The starting design is a nanobody that sits against a largely helical face of a MarR family transcriptional regulator, a DNA-binding protein from Frisingicoccus.

Target: MDKKFLPCVCMSARRAANALTAYYDKMFGPLKITVTQFSLMINIKSAGTTNITDLTRVVKLDKSTLTRTLAPLVEAGYIYSERGQNRREVLLSLTEKGQQKMAEAFPIWRKMQQEMIELLGGEQEAEKFVDTLIRLQELKQR

Starting nanobody: QVQLQESGGGLVQAGGSLRLSCAASGSISSSNSMGWYRQAPGKQREFVAISQYRITDYAGSVKGRFTISRDNAKNTVYLQMNSLEPEDTAVYYCNVNGGVDFYWGQGTQVTVSA

Here is the predicted structure of the unmutated complex.
């Protein structure tokens, strides 16, 4: 066997990410949120009150992508958004409705995480998998 | 479950240095995102620094003066703060983000006098 037949690392990762996203979105379907929206709201909930600039650094999204992703959540009434003292600063926090939505979503997310741990072969193997994915993100620093 | 304890705060004159530590009561992987935030009186808590694996990032106001580092064997993250200024006065909080499991310390006071 020639080692040149290693599948493209980039495309393999992309297909895995697409499959994971589709699965999590399907499971969140009854709540009418996506995994990306869940992740964003969890980070806002953890901070209490945050701003777009700080949030970009935590979720590792550019500002324009983050703004587009936040818009439906503000419209749905899950996120409270207002200008801070700095005219360019936008302050974010979860509303009571957003807090309730996250309380409904967390058990679903927890079950999916356990399924992924089992699929990957247990906690140690799942940790190694996530570590590898994080290491690949170093490429953004080059 | 992880509990975080910050230490190393105190009173220091402008231009001085401090090193903050945050010890965790559980095992922390290099893949866990750890960070420092600060809150001055009457202001919102703001981002200071974040570390995940070998990726670091800093707030613009502290870049070049502060350095985040980790010792995973000791379950500890550090914030080396150099060239401190009165505007750095705040309670500094350690944070660990494992996705949906978020942990915060109780904070350590840093006071920088002119």
């Amino acid at each position: 066997m020639d080692k040149k037949f290693l599948p493209c690392v980039c495309m393999s990762a992309r297909r895995a990410a697409n499959a994971l996203t589709a699965y999590y979105d399907k499971m969140f379907g009854p709540l009418k949120i996506t995994v990306t929206q869940f992740s964003l709201m969890i980070n806002i909930k953890s901070a209490g009150t945050t701003n777009i600039t700080d949030l970009t650094r935590v979720v590792k999204l550019d500002k324009s992508t983050l703004t587009r992703t936040l818009a439906p959540l503000v419209e749905a009434g899950y996120i409270y958004s207002e200008r801070g003292q700095n005219r360019r600063e936008v302050l974010l926090s979860l509303t009571e409705k957003g807090q309730q939505k996250m309380a409904e979503a967390f058990p679903i997310w927890r079950k999916m995480q356990q399924e992924m741990i089992e699929l990957l072969g247990g906690e140690q193997e799942a940790e190694k998998f996530v570590d590898t994915l994080i290491r690949l993100q170093e490429l953004k620093q080059r | 479950q992880v509990q975080l304890q910050e230490s190393g705060g105190g009173l220091v004159q402008a231009g001085g240095s401090l090193r903050l530590s945050c010890a965790a009561s559980g095992s922390i992987s290099s893949s866990n995102s750890m960070g420092w935030y600060r809150q001055a009186p009457g202001k919102q808590r703001e981002f200071v620094a974040i570390s995940q694996y070998r990726i670091t990032d800093y707030a613009g106001s502290v870049k070049g003066r502060f350095t985040i580092s980790r010792d995973n064997a000791k379950n500890t993250v550090y914030l080396q703060m150099n060239s401190l200024e009165p505007e750095d006065t705040a309670v500094y909080y350690c944070n660990v983000n494992g996705g949906v499991d978020f942990y915060w310390g109780q904070g350590t006071q840093v006071t920088v006098s002119a």

Numbering runs sequentially along each chain and follows no antibody scheme. Every structure and outcome here is a computational prediction, and none is a laboratory measurement.

In CDR3, the binder's Val100 lies against a hydrophobic patch formed by target Phe38, Ile42, Phe106 and Trp109. CDR1 and CDR2 follow the target's C-terminal helix from Glu127 to Gln141, while framework Phe47 and CDR2 Asp57 meet target Arg57.

## Variant 1: Y53F, D57E, V100R

The predicted effect of Y53F, D57E and V100R on binding is unfavorable. Previously, binder Tyr53 rested on target Arg135 and Glu138, and Asp57 formed a salt bridge to target Arg57. The variant has no reliable pose. Putting a charged arginine into Val100's hydrophobic patch is a plausible culprit, though the three mutations cannot be separated.

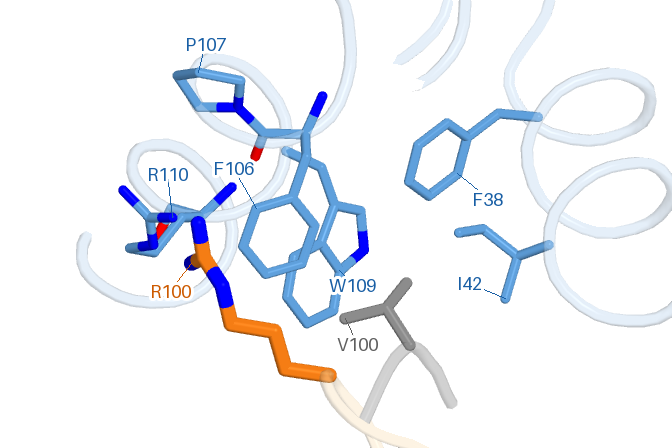
V100R overlaid on the earlier pose near Phe38, Ile42, Phe106 and Trp109, with the old side chain gray, the new one orange and target residues blue. Dashes in these pictures mark polar contacts in a single prediction; the discussion ignores those that don't recur across predictions.

## Variant 2: S31R, Y53D, R54Y

With S31R, Y53D and R54Y, modelled recognition of the target is poorer than in the running best. Binder Ser31 hydrogen-bonded to target Asp131, and Arg54 paired with target Glu138. No convincing placement emerges. Removing that positive charge while adding an acid next door may suit this acidic stretch poorly.

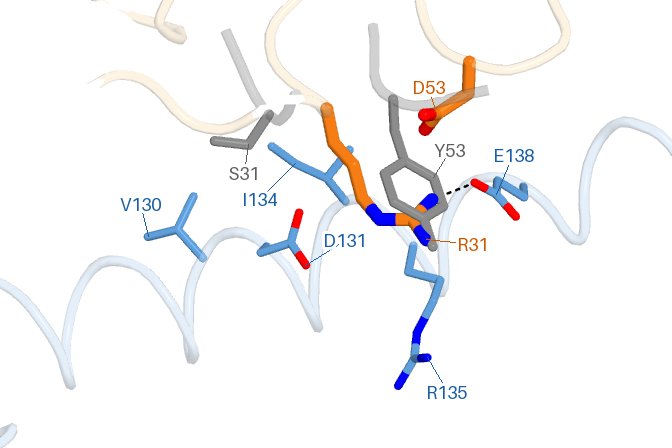
S31R and Y53D with target Asp131, Ile134, Arg135 and Glu138.

## Variant 3: Y53D, R54K, A59S

Carrying Y53D, R54K and A59S, the binder is expected to attach less firmly. In CDR2, Lys54 keeps the charge that paired with target Glu138, and Ala59 only grazed target Arg57. The pose is again uncertain. Asp53, shared with the previous variant, could be repelled by Glu138, but is never tested alone.

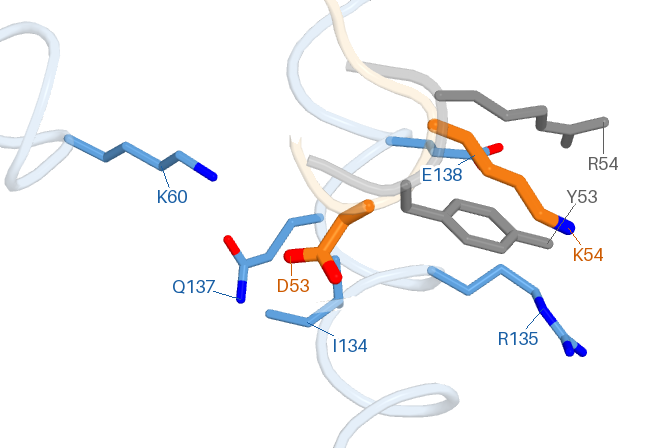
Y53D and R54K overlaid on the earlier pose, near target Ile134, Arg135 and Glu138.

## Variant 4: N32A

Adding N32A is predicted to make binding tighter. Neither asparagine nor alanine at this CDR1 position touches the target consistently, so contacts do not explain the gain. An effect on loop shape is possible. Ala32 is carried forward.

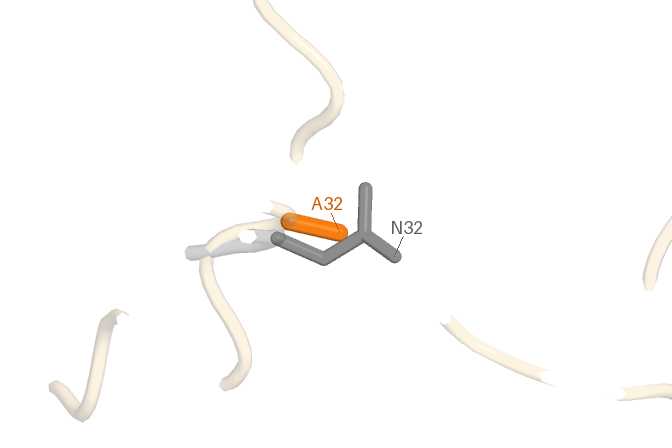
N32A, with no target residue close enough to draw.

## Variant 5: S29R, S31P, Y53H

The model suggests that S29R, S31P and Y53H leave affinity far lower than before. The two CDR1 serines hydrogen-bonded to target Glu127 and Asp131, and Tyr53 lay against the same helix. The variant cannot be placed with confidence. Proline removes a hydroxyl and constrains the backbone, which may contribute.

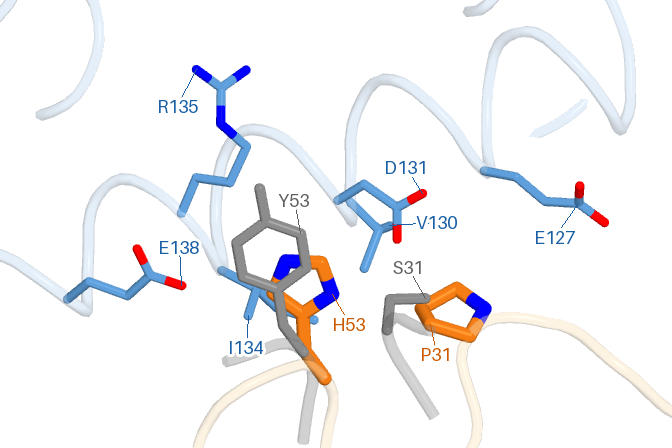
Y53H and S31P with target Glu127, Asp131, Ile134 and Glu138.

## Variant 6: S31L, N97L, V100I

Under S31L, N97L and V100I, predicted binding is better. Leu31 trades a hydrogen bond to target Asp131 for packing along Glu127, Val130, Asp131 and Ile134. In CDR3, Leu97 gives up a hydrogen bond to target Asn43 and rests on Ser46. Ile100 keeps the aromatic contacts and adds target Ile42, which Val100 no longer reached in the running best, and Arg110.

Elsewhere, binder Phe47 gains target Val58, while Ser29 loses its bond to Glu127. Broader nonpolar packing appears to outweigh the lost hydrogen bonds, though no single mutation can take the credit. All three are kept.

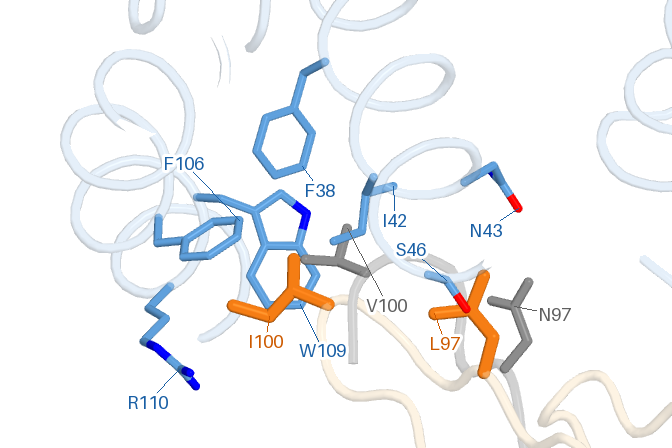
V100I and N97L with target Phe38, Ile42, Ser46, Phe106 and Trp109.

## Variant 7: S29T, L31R, I100L

The computed effect of S29T, L31R and I100L on binding is strongly unfavorable. Binder Ser29 now only brushes target Glu127, but Leu31 and Ile100 each pack against several target residues. No dependable pose remains. Arginine may fit poorly over target Val130 and Ile134, and leucine's different branching may not match the aromatic patch.

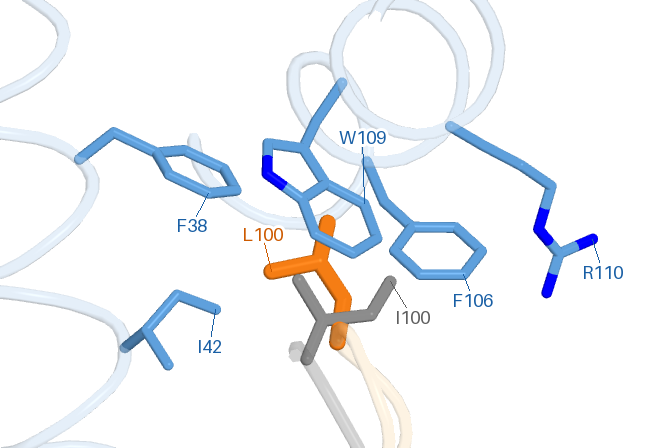
I100L with target Phe38, Ile42, Phe106, Trp109 and Arg110.

## Variant 8: S33V

In the S33V variant, predicted recognition is much poorer than in the running best. Binder Ser33 has no persistent target contact, yet the pose becomes unreliable, so lost contacts are no explanation. The bulkier, branched valine might disturb CDR1 itself.

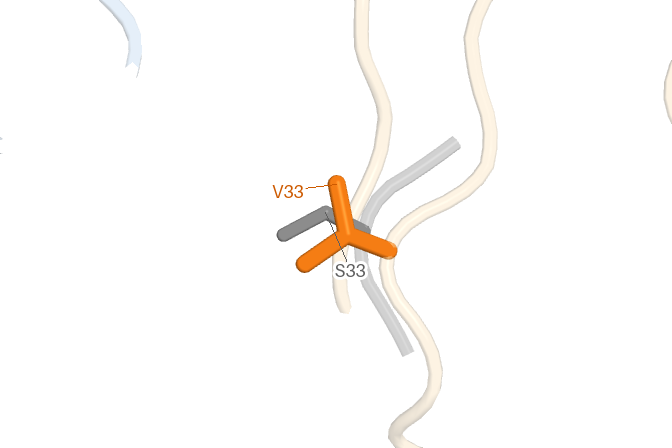
S33V, with no target residue near enough to show.

## Variant 9: R54H

Carrying R54H, the binder is expected to attach less firmly. Arg54 packed on target Glu138 while sitting near the like charge of Arg135. Histidine keeps the packing and avoids that repulsion, but binder Gln52 loses target Ile134. The cost may come from a small shift in CDR2.

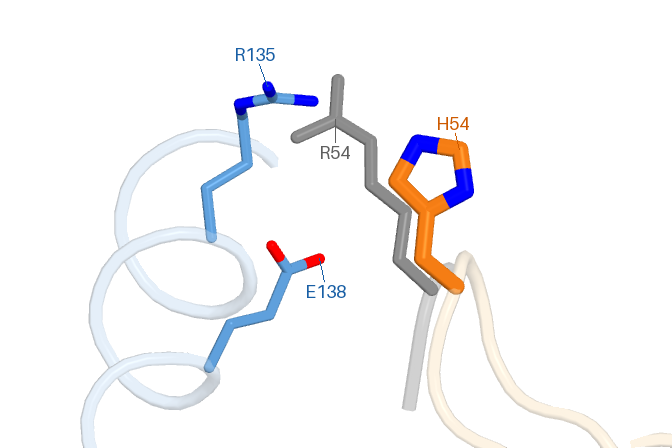
R54H with target Arg135 and Glu138.

## Variant 10: R54K, T56N, N95Y

Adding R54K, T56N and N95Y should make binding much weaker, by the model's account. Binder Arg54 lay on target Glu138, while Thr56 and Asn95 only skimmed Gln141 and Ser46, respectively. The complex is too uncertain to read new contacts, though tyrosine is the obvious increase in bulk.

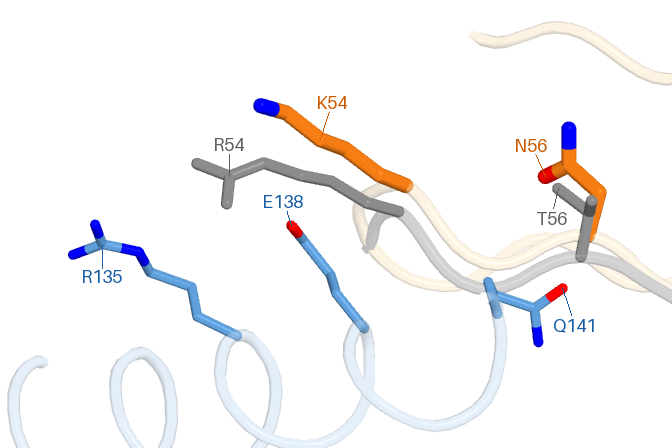
R54K and T56N with target Arg135, Glu138 and Gln141.

## Variant 11: S29L, L97E, F102L

The model suggests that S29L, L97E and F102L leave affinity far lower than before. Binder Ser29 contributed little contact, but Leu97 and Phe102 both covered target Ser46, with Phe102 also reaching Lys45. No trustworthy pose appears. Introducing a charge while removing an aromatic ring may undermine this CDR3 packing.

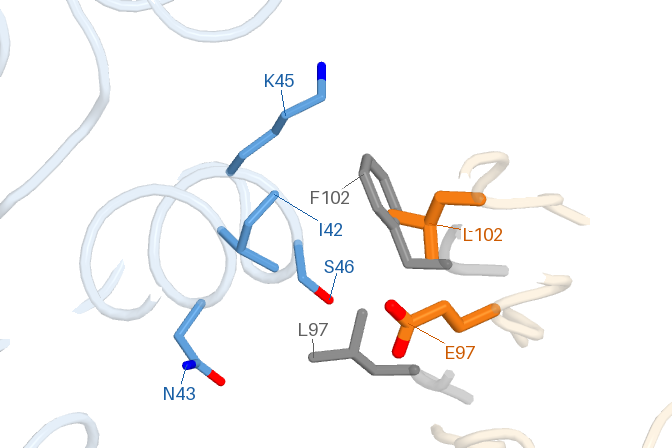
F102L and L97E with target Ile42, Asn43, Lys45 and Ser46.

## Variant 12: L97K

Under L97K, modelled binding is worse. Lysine hydrogen-bonds to target Asn43, as the original asparagine did, but the packing on Ser46 goes, and binder Phe47 loses target Val58. The hydrogen bond apparently does not repay the lost packing and the cost of bringing a charge into the interface.

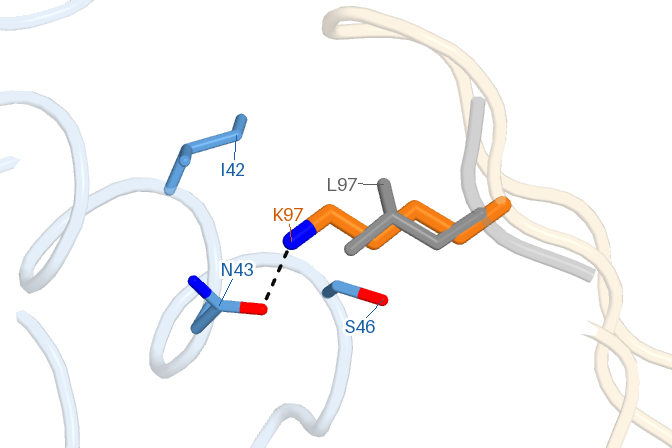
L97K with target Ile42, Asn43 and Ser46.

## Variant 13: R54S

The predicted effect of R54S on binding is strongly unfavorable. Serine removes the long side chain lying on target Glu138, and the binder no longer settles into a clear pose. With its present neighbors, Arg54 seems to help hold CDR2 in place.

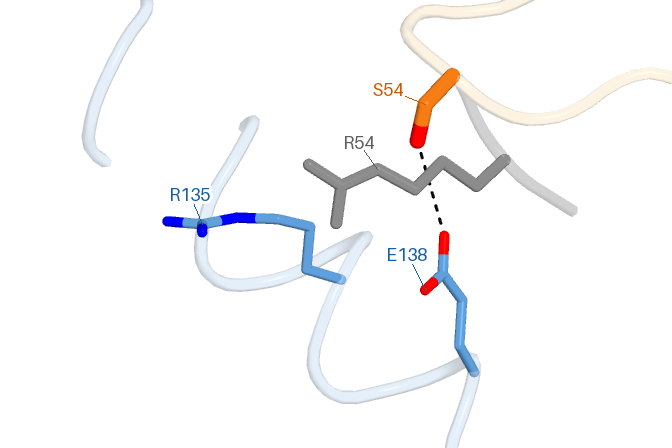
R54S with target Arg135 and Glu138.

## Variant 14: N95Y

With N95Y alone, computed recognition is far poorer than in the running best. Binder Asn95, at the base of CDR3, makes only glancing contact with target Ser46, and tyrosine yields no credible pose. There may be too little room for a ring. This mutation could by itself account for variant 10.

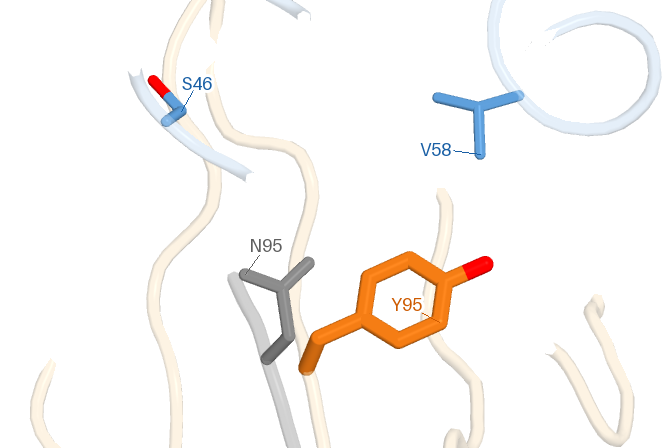
N95Y with target Ser46 and Val58.

## Variant 15: L31F, T56E, I100E

Carrying L31F, T56E and I100E, the binder is predicted to attach far less firmly, and its placement is unresolved. Phenylalanine enlarges Leu31's side chain against the target's C-terminal helix, and Thr56 was marginal to the interface. Glu100 is the likeliest problem, since it would bury an acid against target Phe38, Phe106 and Trp109, but it is not isolated.

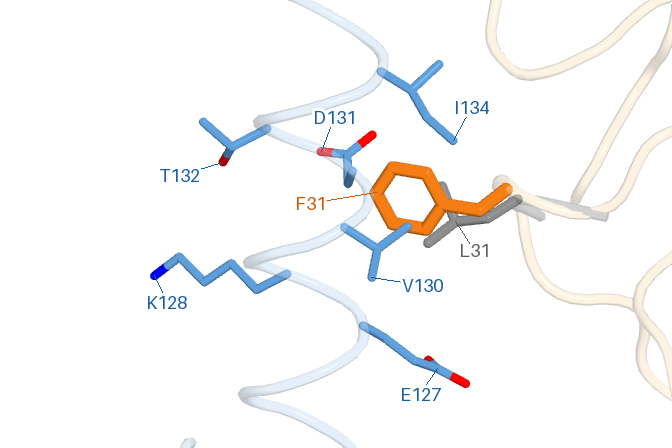
L31F overlaid on the earlier pose, near target Glu127, Val130, Asp131 and Ile134.

## Variant 16: Y53G

Adding Y53G is expected to make binding much tighter. Binder Tyr53 hydrogen-bonded to target Asp131 and packed on Asp131 and Ile134, whereas glycine makes no lasting contact. Its direct contacts therefore cannot explain the gain. Losing the side chain may relieve crowding or let CDR2 adopt a better backbone conformation, and the neighboring Arg54 now recovers its salt bridge to target Glu138. Gly53 joins the running best.

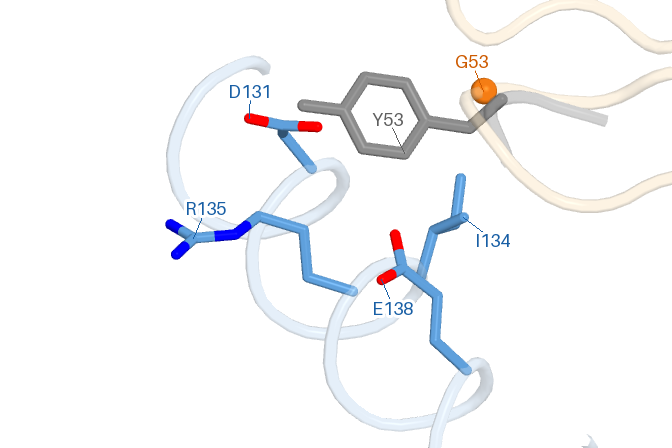
Y53G with target Asp131, Ile134, Arg135 and Glu138.

## Variant 17: Y58L

The model suggests that Y58L leaves affinity about where it was. This CDR2 residue hydrogen-bonds to target Arg57 through its backbone, which leucine does equally well, so the ring seems dispensable. The running best keeps Tyr58.

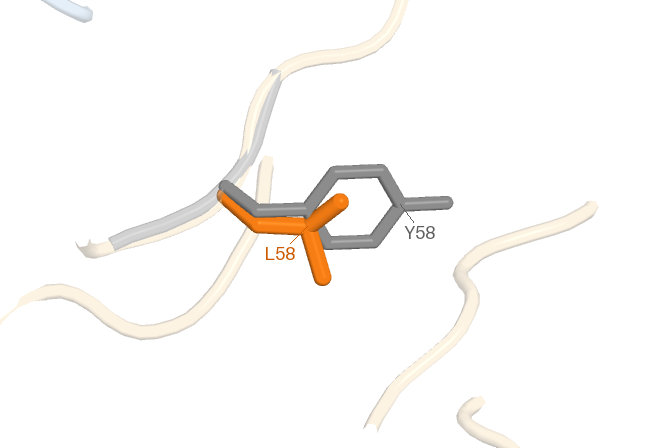
Y58L, with no target residue close enough to draw.

## Variant 18: R54S

Under R54S, now beside Gly53, predicted binding is essentially unaffected. Serine replaces the packing and salt bridge to target Glu138 with a hydrogen bond, and removes the like charge near Arg135. The same mutation was very costly beside Tyr53, so glycine seems to make the loop less dependent on arginine. Arg54 stays.

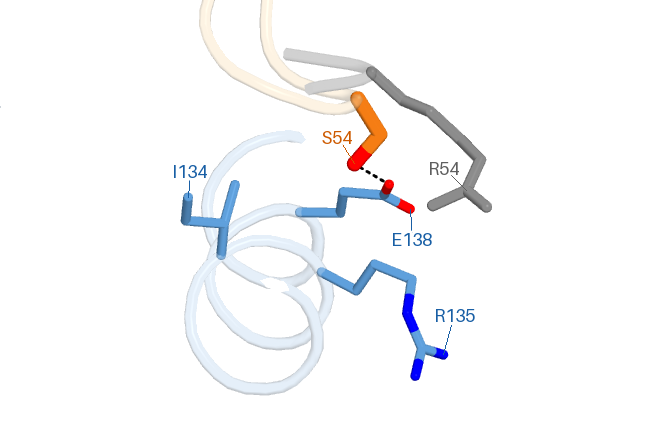
R54S with target Ile134, Arg135 and Glu138.

## What the target wants

The best design overall is variant 16, carrying S31L, N32A, Y53G, N97L and V100I. It has a confidently modelled interface and is predicted to bind far better than the start.

Final nanobody: QVQLQESGGGLVQAGGSLRLSCAASGSISSLASMGWYRQAPGKQREFVAISQGRITDYAGSVKGRFTISRDNAKNTVYLQMNSLEPEDTAVYYCNVLGGIDFYWGQGTQVTVSA

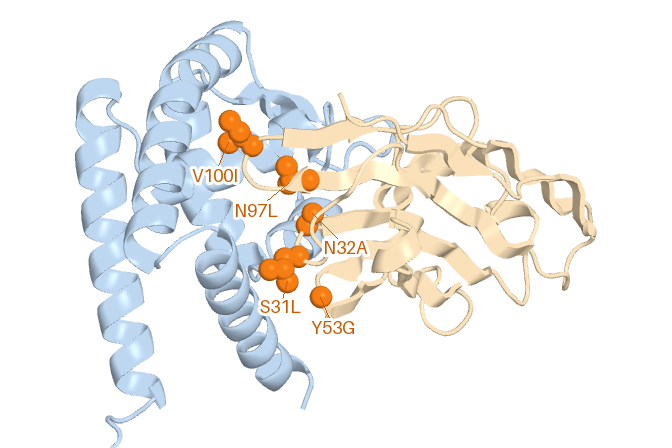
The final complex, with the target pale blue, the binder pale orange and side chains that differ from the start as orange spheres.

The predictions favor aliphatic side chains at two main sites: binder Ile100 against target Phe38, Ile42, Phe106 and Trp109, and Leu31 against Val130 and Ile134. These arrived together with Leu97, so their individual shares are unknown. Leucine is preferred to lysine at 97, although it has no steady contact in the final model.

Around these sites, binder Phe102 covers target Ile42, Lys45 and Ser46, Phe47 covers Asp54, Arg57 and Val58, and Ile55 meets Ile134 and Gln137. The polar links include binder Asp57 to target Arg57, Gln52 to Lys60, and position 54 to Glu138, where either arginine or serine serves once Gly53 is present.

The models also favor small residues that make little or no contact: glycine at 53, alanine at 32, and the original Ser33 and Asn95. They argue against valine at 33 and tyrosine at 95 and, less directly because those mutations came in groups, against charge at 31 or 100.